The target is a LytTr DNA-binding domain-containing protein from Chitinophagaceae.

Target sequence: MNAMHAAMQQLNQAVPDSETAWKQFFQEYFPEKVLPDYKSRFLVKKGHQLISLAVSEIRYFYLRDKLTFVKMADNREHILDYTITEIERLISPERFFRVSRQFIISHEAIEKVLVSTHGKLRVEVKPLHPDPIIISRERVPAFKTWMGE

Starting minibinder sequence: SLSEEDLRRLETLLETMKTYSDEILSLQEQLEKIEGEEGDKALAKKSSHYMEIGHRSKGIRKTFKEFIRVLAQ

Predicted complex (target, then binder):
Amino acid sequence: MNAMHAAMQQLNQAVPDSETAWKQFFQEYFPEKVLPDYKSRFLVKKGHQLISLAVSEIRYFYLRDKLTFVKMADNREHILDYTITEIERLISPERFFRVSRQFIISHEAIEKVLVSTHGKLRVEVKPLHPDPIIISRERVPAFKTWMGE
Amino acid sequence: SLSEEDLRRLETLLETMKTYSDEILSLQEQLEKIEGEEGDKALAKKSSHYMEIGHRSKGIRKTFKEFIRVLAQ
Repeated sequence: MNAMHAAMQQLNQAVPDSETAWKQFFQEYFPEKVLPDYKSRFLVKKGHQLISLAVSEIRYFYLRDKLTFVKMADNREHILDYTITEIERLISPERFFRVSRQFIISHEAIEKVLVSTHGKLRVEVKPLHPDPIIISRERVPAFKTWMGE
Repeated sequence: SLSEEDLRRLETLLETMKTYSDEILSLQEQLEKIEGEEGDKALAKKSSHYMEIGHRSKGIRKTFKEFIRVLAQ
């Protein structure tokens, strides 16, 4: 750290007000590639049409019949060419939580969370999903932490 | 020009961001090692790691804003 402080002193002496010089120093010291670059959009094909889905409008993802579906705020659904496991890596954990093997939900998707048997929880989502969404006992502590974010 | 106090503040902010960065890299390496694991316990562990990465990413963004603020005063 002495070398970093000395370099900062030299920069301050040489070009104290240069925003460009300080930004360059930051880039050399703190490599940006470490920051997660979460997706803001998914591209899907629908027939001969390409549709760009804004992640901000996605409420939840789910697995059905070996296909990954995305449920939009307006209740439309699309098929994504991603597994649920791949999606979990690509989207912000601040907004989304994987509640089971089959479901990833957003904060905005939660309508109700109900206590179930054996320490499990049941989640009701909006737009409505016909299948029950059960959070296993093992996942409940992490889910509760995420819900409070 | 920045005072010595301001330079030490900037150094602390950079060290904080680097600590977060190192922790994110460690969490990403741990996730790689467990990527193929299945079952509720494995899923819970992966979800906890994703949340910890998110917290530290937020920390980096907040710390960077303070870094820029110090430069701008």

All structures and binding effects here are model predictions, and experiments might show something different.

The first variant carries K58N, which is predicted to do essentially nothing to binding relative to the starting design. Lysine and asparagine at this helix 2 position both rest against the target's E94, although the binder's R61 loses its salt bridge to that glutamate. A positive charge at position 58 seems dispensable, and the starting design is retained.

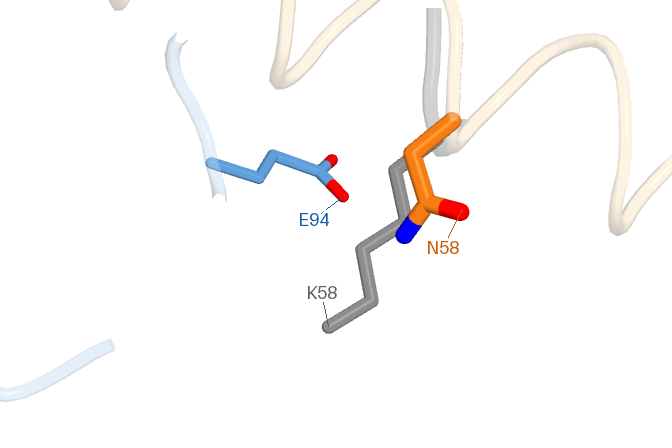
K58N beside target E94, with the old side chain in gray, the new one in orange and the target in blue. In every panel, a dashed line is a polar contact in that particular model; a bond that most other predictions lack is treated as absent in the text.

With F64Q applied, predicted binding is enhanced. The phenylalanine on helix 2 lies against the target's F26, whereas the smaller, polar glutamine only grazes target F30. Contact with target P36 also passes from the binder's S57 to its I53. The helix may settle more comfortably without the ring, though the contacts offer no clear explanation. This variant becomes the best design so far.

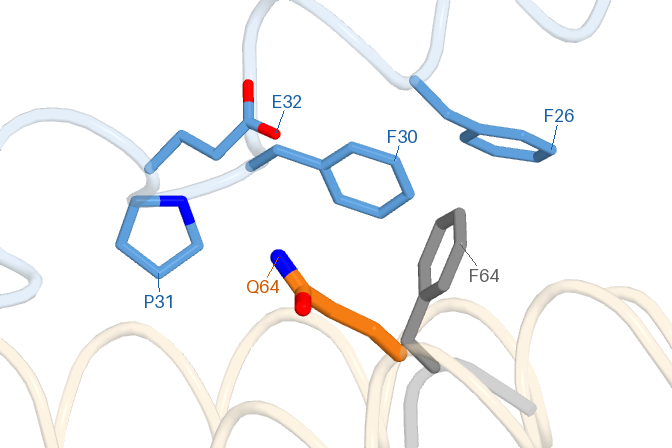
F64Q with target F26, F30, P31 and E32.

For binding to the target, K46E/R61M/F67R is predicted to be severely detrimental. All three positions lie on helix 2, where K46 has no stable partner, R61 forms a salt bridge with target E94, and F67 leans on target F26. The variant cannot be placed reliably on the target. Removing an ion pair and bringing a charge to an aromatic patch could both hurt, but the effects cannot be separated, and all three mutations are dropped.

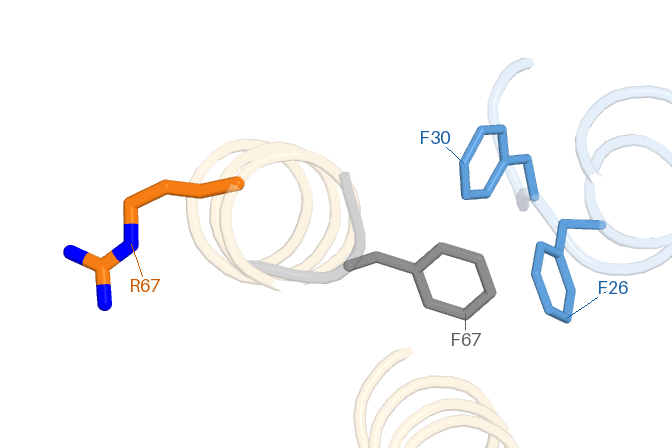
F67R laid onto the earlier design's pose, with target F26 and F30.

Incorporating L7N is not expected to alter affinity. On helix 1, the leucine nestles among the target's M8, Q9 and W22, while the asparagine instead forms a hydrogen bond with target N12. Elsewhere on the binder, L2 and E4 lose contacts and L14 gains some. These changes appear to cancel out, and the leucine stays.

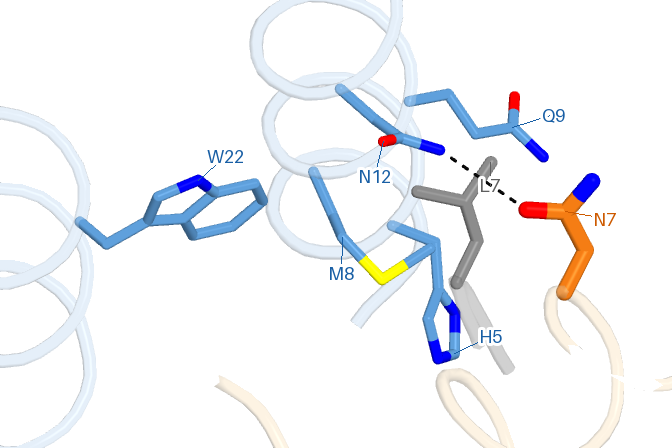
L7N with target H5, M8, Q9, N12 and W22.

When F67W is applied, binding should persist largely unchanged. Tryptophan meets the target's F26 just as phenylalanine does. This spot near the end of helix 2 seems to accept either aromatic side chain without rewarding the larger one, so the mutation is not kept.

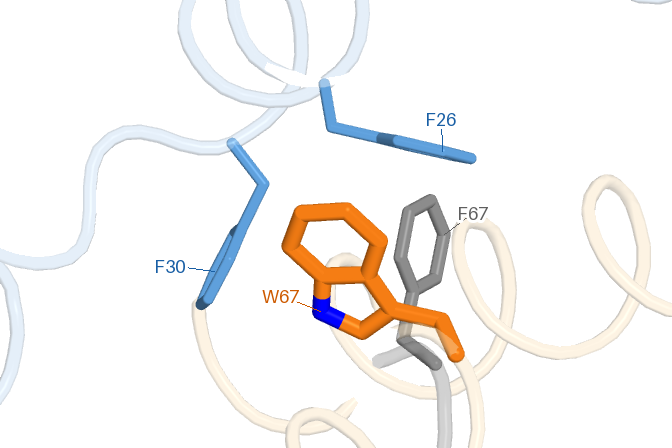
F67W with target F26 and F30.

What the S47E variant does to predicted binding, relative to the best design so far, is reduce it sharply. The serine on helix 2 hydrogen-bonds to the target's E88 and sits against its F97. With glutamate, no dependable bound arrangement emerges. A longer, negative side chain probably crowds this site and repels target E88, and the serine is retained.

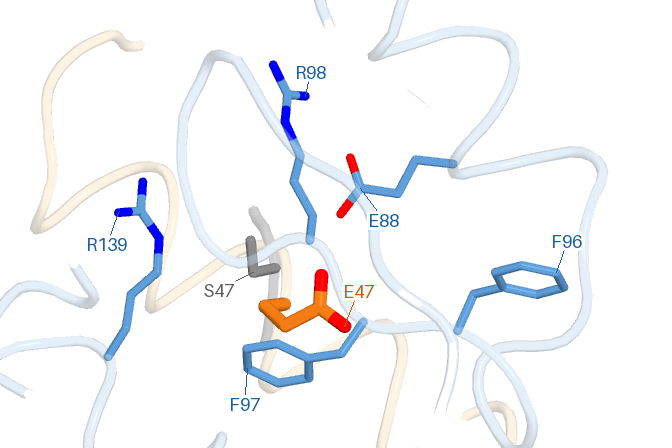
S47E with target E88, F96, F97, R98 and R139.

With L14A/A44T/G54F applied, binding is predicted to improve. On helix 1, alanine gives up the leucine's contacts with target M4, F26 and Y29. On helix 2, threonine forms a hydrogen bond with target R139, which A44 simply rested against. Where G54 only skimmed target P93 and E94, phenylalanine presses against both and reaches target Y38.

The binder's Y50 and M51 also gain contact with target P93, while its S47 loses the hydrogen bond to target E88. Filling the space beside a glycine with a ring is a plausible source of the gain, but no variant tests it alone. All three mutations join F64Q in the best design so far.

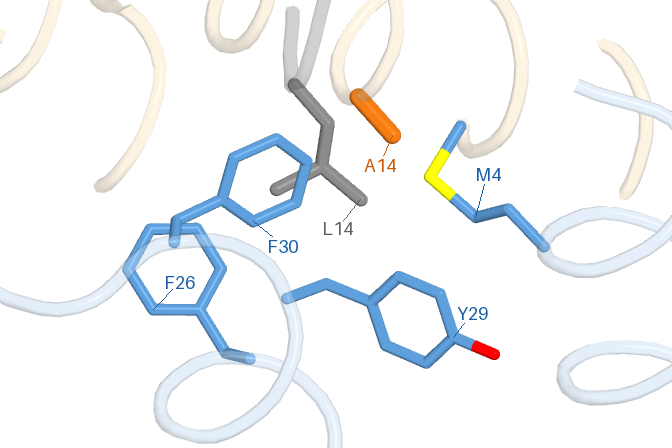
L14A with target M4, F26, Y29 and F30.

For predicted binding, L71A is neutral. Alanine at the end of helix 2 still touches the target's W22, as leucine does, and the binder's I68 picks up target K23. The extra bulk of leucine seems unnecessary, but removing it brings no advantage, so L71 stays.

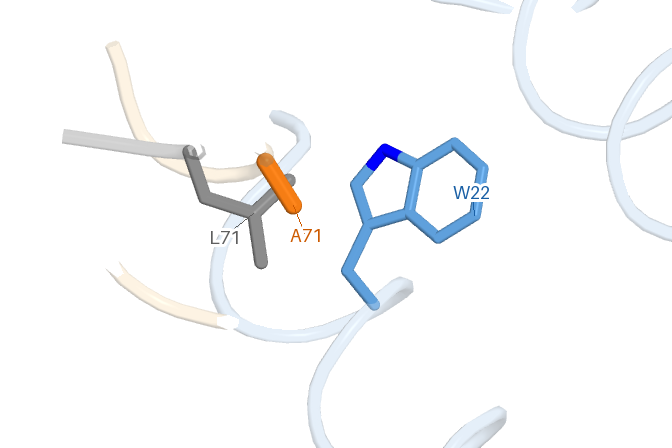
L71A with target W22.

Incorporating E15K leaves the expected affinity about the same. The glutamate on helix 1 has no lasting contact with the target, and lysine merely brushes target M4. Reversing a charge probably matters little at the fringe of the interface, and the mutation is left out.

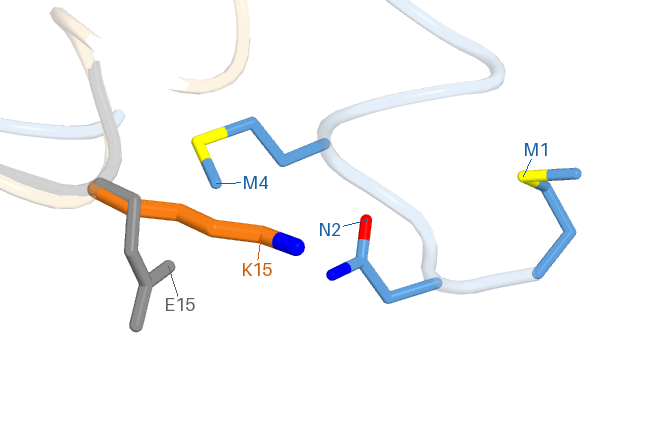
E15K with target M1, N2 and M4.

When I24Q is applied, binding is predicted to weaken drastically. The isoleucine on helix 1 makes a hydrophobic contact with the target's V34, and the glutamine variant has no trustworthy placement on the target. A polar amide likely suits the valine poorly, and it might also disturb packing between the binder's own helices. The isoleucine remains.

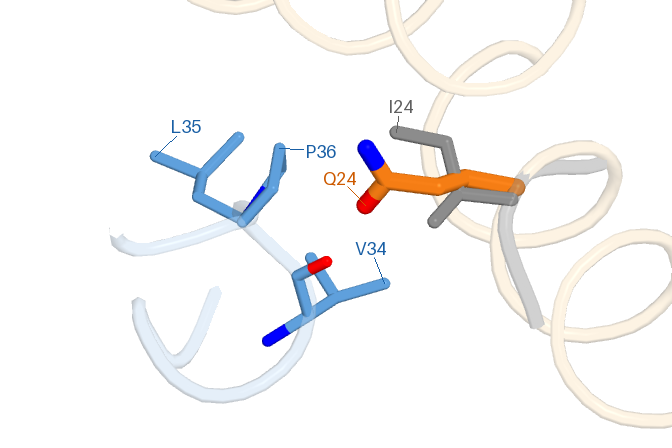
I24Q laid onto the earlier design's pose, with target V34, L35 and P36.

What S1H does to modelled binding is essentially nothing. The serine in the binder's N-terminal loop lightly touches target N12 and P16, whereas histidine hydrogen-bonds to the backbone of target N12 and lies against target Q13. New contacts at a chain end may earn little because a flexible segment must be held still to make them. The mutation is not adopted.

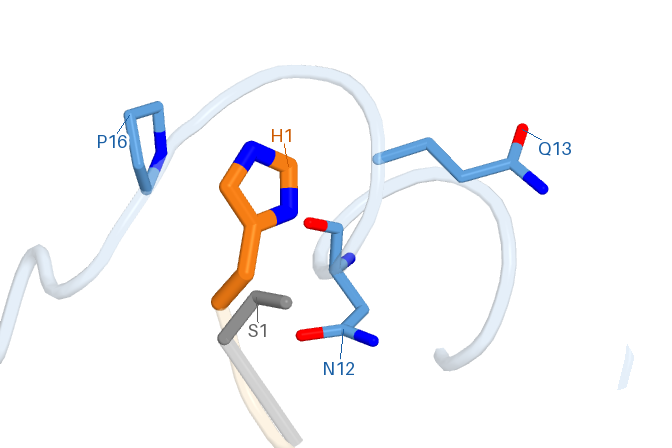
S1H with target N12, Q13 and P16.

With E52S applied, computed binding is enhanced. Neither glutamate nor serine at this helix 2 position keeps contact with the target, so the effect looks indirect. The binder's E38 gains a salt bridge with target R98, and its I68 meets target K23. Removing a negative charge may alter the electrostatics or the seating of the helix, but the contacts do not reveal how. E52S is carried into the best design so far.

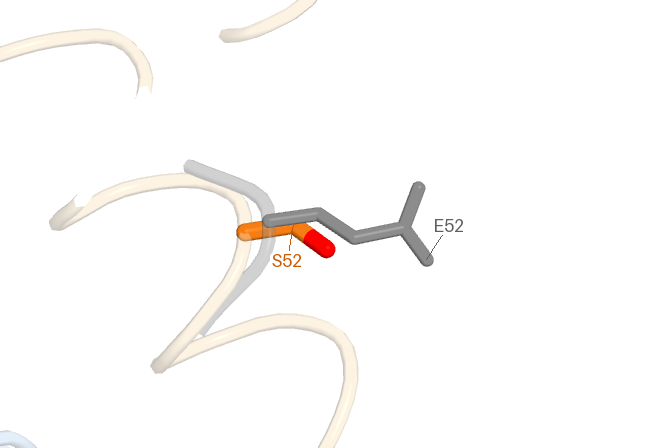
E52S, with no target residue close enough to be drawn.

For binding to the target, S1L/I24L/Y50F is predicted to be detrimental. The local contacts change little: the terminal leucine keeps target P16 and adds N12, L24 still meets target V34, and F50 on helix 2 retains the tyrosine's contacts with target E88, R89 and P93. However, the salt bridge from binder E38 to target R98 disappears. The missing tyrosine hydroxyl or the different branching at position 24 might matter, but no single mutation can be blamed. None is kept.

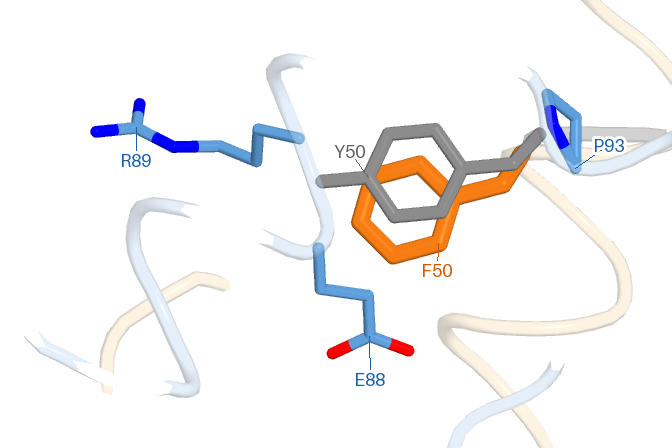
Y50F with target E88, R89 and P93.

Incorporating L7F/L43Q/I68T is expected to reduce affinity. On helix 1, phenylalanine keeps target M8, Q9 and N12 but loses W22. On helix 2, Q43 preserves the backbone hydrogen bond to target R139 but lets go of target R98 and S100, and T68 no longer reaches target E19 and K23. The binder's E4 and E11 also lose hydrogen bonds. Replacing three aliphatic side chains seems to loosen the fit in several places, and the variant is set aside.

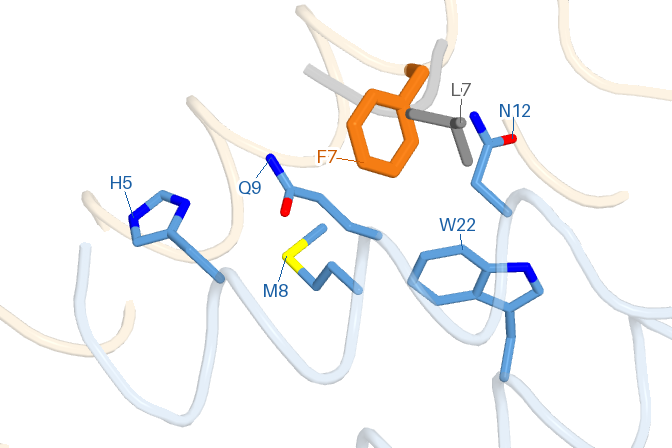
L7F with target H5, M8, Q9, N12 and W22.

When Y50Q is applied, modelled binding weakens. Glutamine still touches the target's E88 and P93 but loses R89, and the binder's E38 parts from target R98 and R101. A broad aromatic ring probably covers the arginine and proline better than a flexible amide can, so the tyrosine stays.

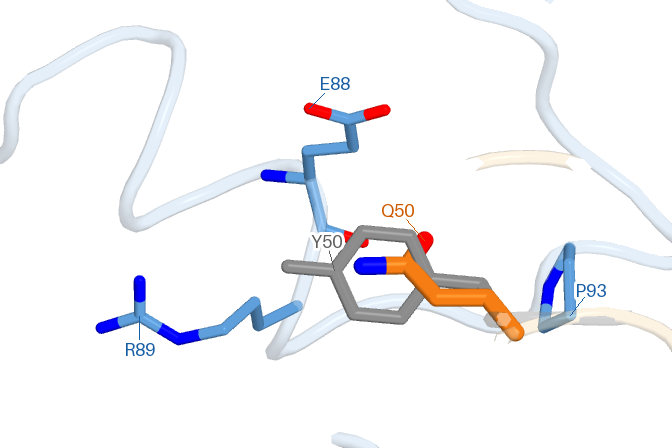
Y50Q with target E88, R89 and P93.

The E11R variant does essentially nothing to predicted binding strength. The glutamate on helix 1 hydrogen-bonds to target N2 and touches target M4 and M8, whereas arginine forms a salt bridge with target E19 and rests on target W22. The binder shifts on the target, and its L2 and E4 lose contacts while its F67 and L71 find new ones. This looks like an even trade between arrangements, and E11 is retained.

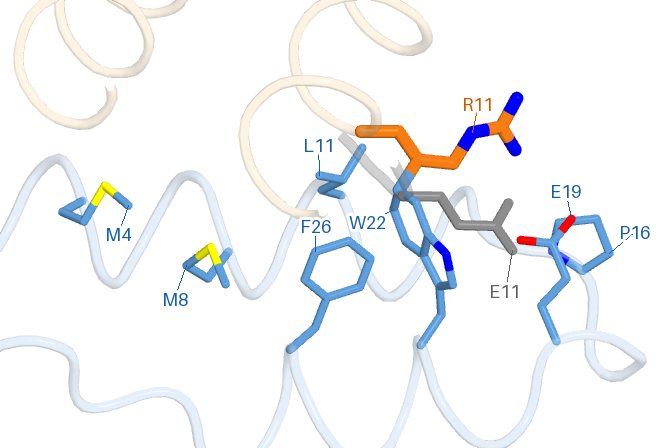
E11R with target residues including M4, M8, E19 and W22.

With H55Y applied, binding is predicted to be reduced. The histidine on helix 2 hydrogen-bonds to the target's E149, while tyrosine finds no stable partner. The binder's distant E4 and E11 lose hydrogen bonds too. The longer tyrosine presumably cannot put its hydrogen-bond donor where histidine does, and the mutation is discarded.

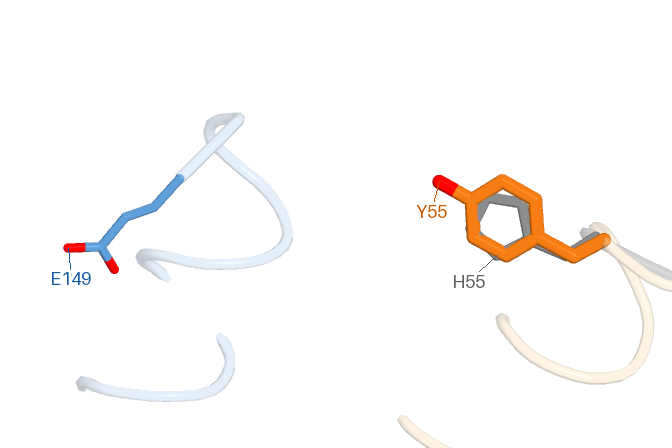
H55Y with target E149.

The best design overall carries L14A/A44T/E52S/G54F/F64Q and is predicted to bind far better than the starting design.

Final sequence: SLSEEDLRRLETLAETMKTYSDEILSLQEQLEKIEGEEGDKALTKKSSHYMSIFHRSKGIRKTQKEFIRVLAQ

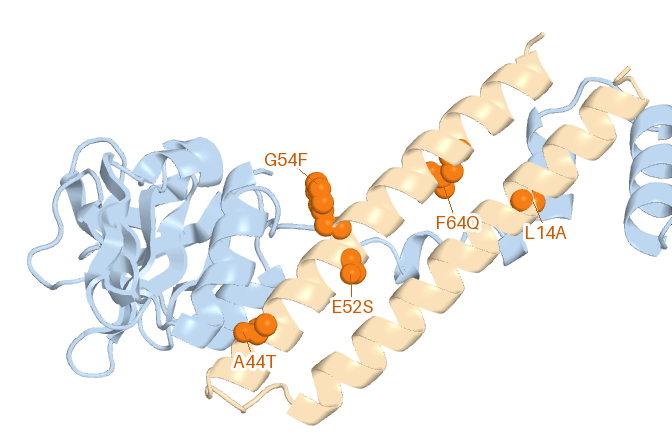
The final complex, with the target in pale blue, the binder in pale orange and the side chains that differ from the start as orange spheres.

The predictions favor a binder whose helix 2 covers the target's surface around P93 with aromatic side chains: tyrosine at position 50 and phenylalanine at 54, the latter tested only alongside A14 and T44. Around these rings, they favor compact hydrogen-bonding residues, with T44 and S47 facing target R139 and H55 facing target E149. Glutamine at binder position 64 and serine at 52 each help on their own, for less evident reasons. Hydrophobic contacts complete the modelled interface, with binder I24 on target V34, an aromatic at 67 on target F26, and the aliphatic L7, L43 and I68, which fare worse when replaced together.

The predictions argue most strongly against glutamate at binder position 47, glutamine at 24 and the combined charge changes of K46E/R61M/F67R. They also disfavor losing the ring at 50 or exchanging histidine for tyrosine at 55. The single mutations tried at positions 1, 7, 11, 15, 58, 67 and 71 are tolerated but bring no predicted gain.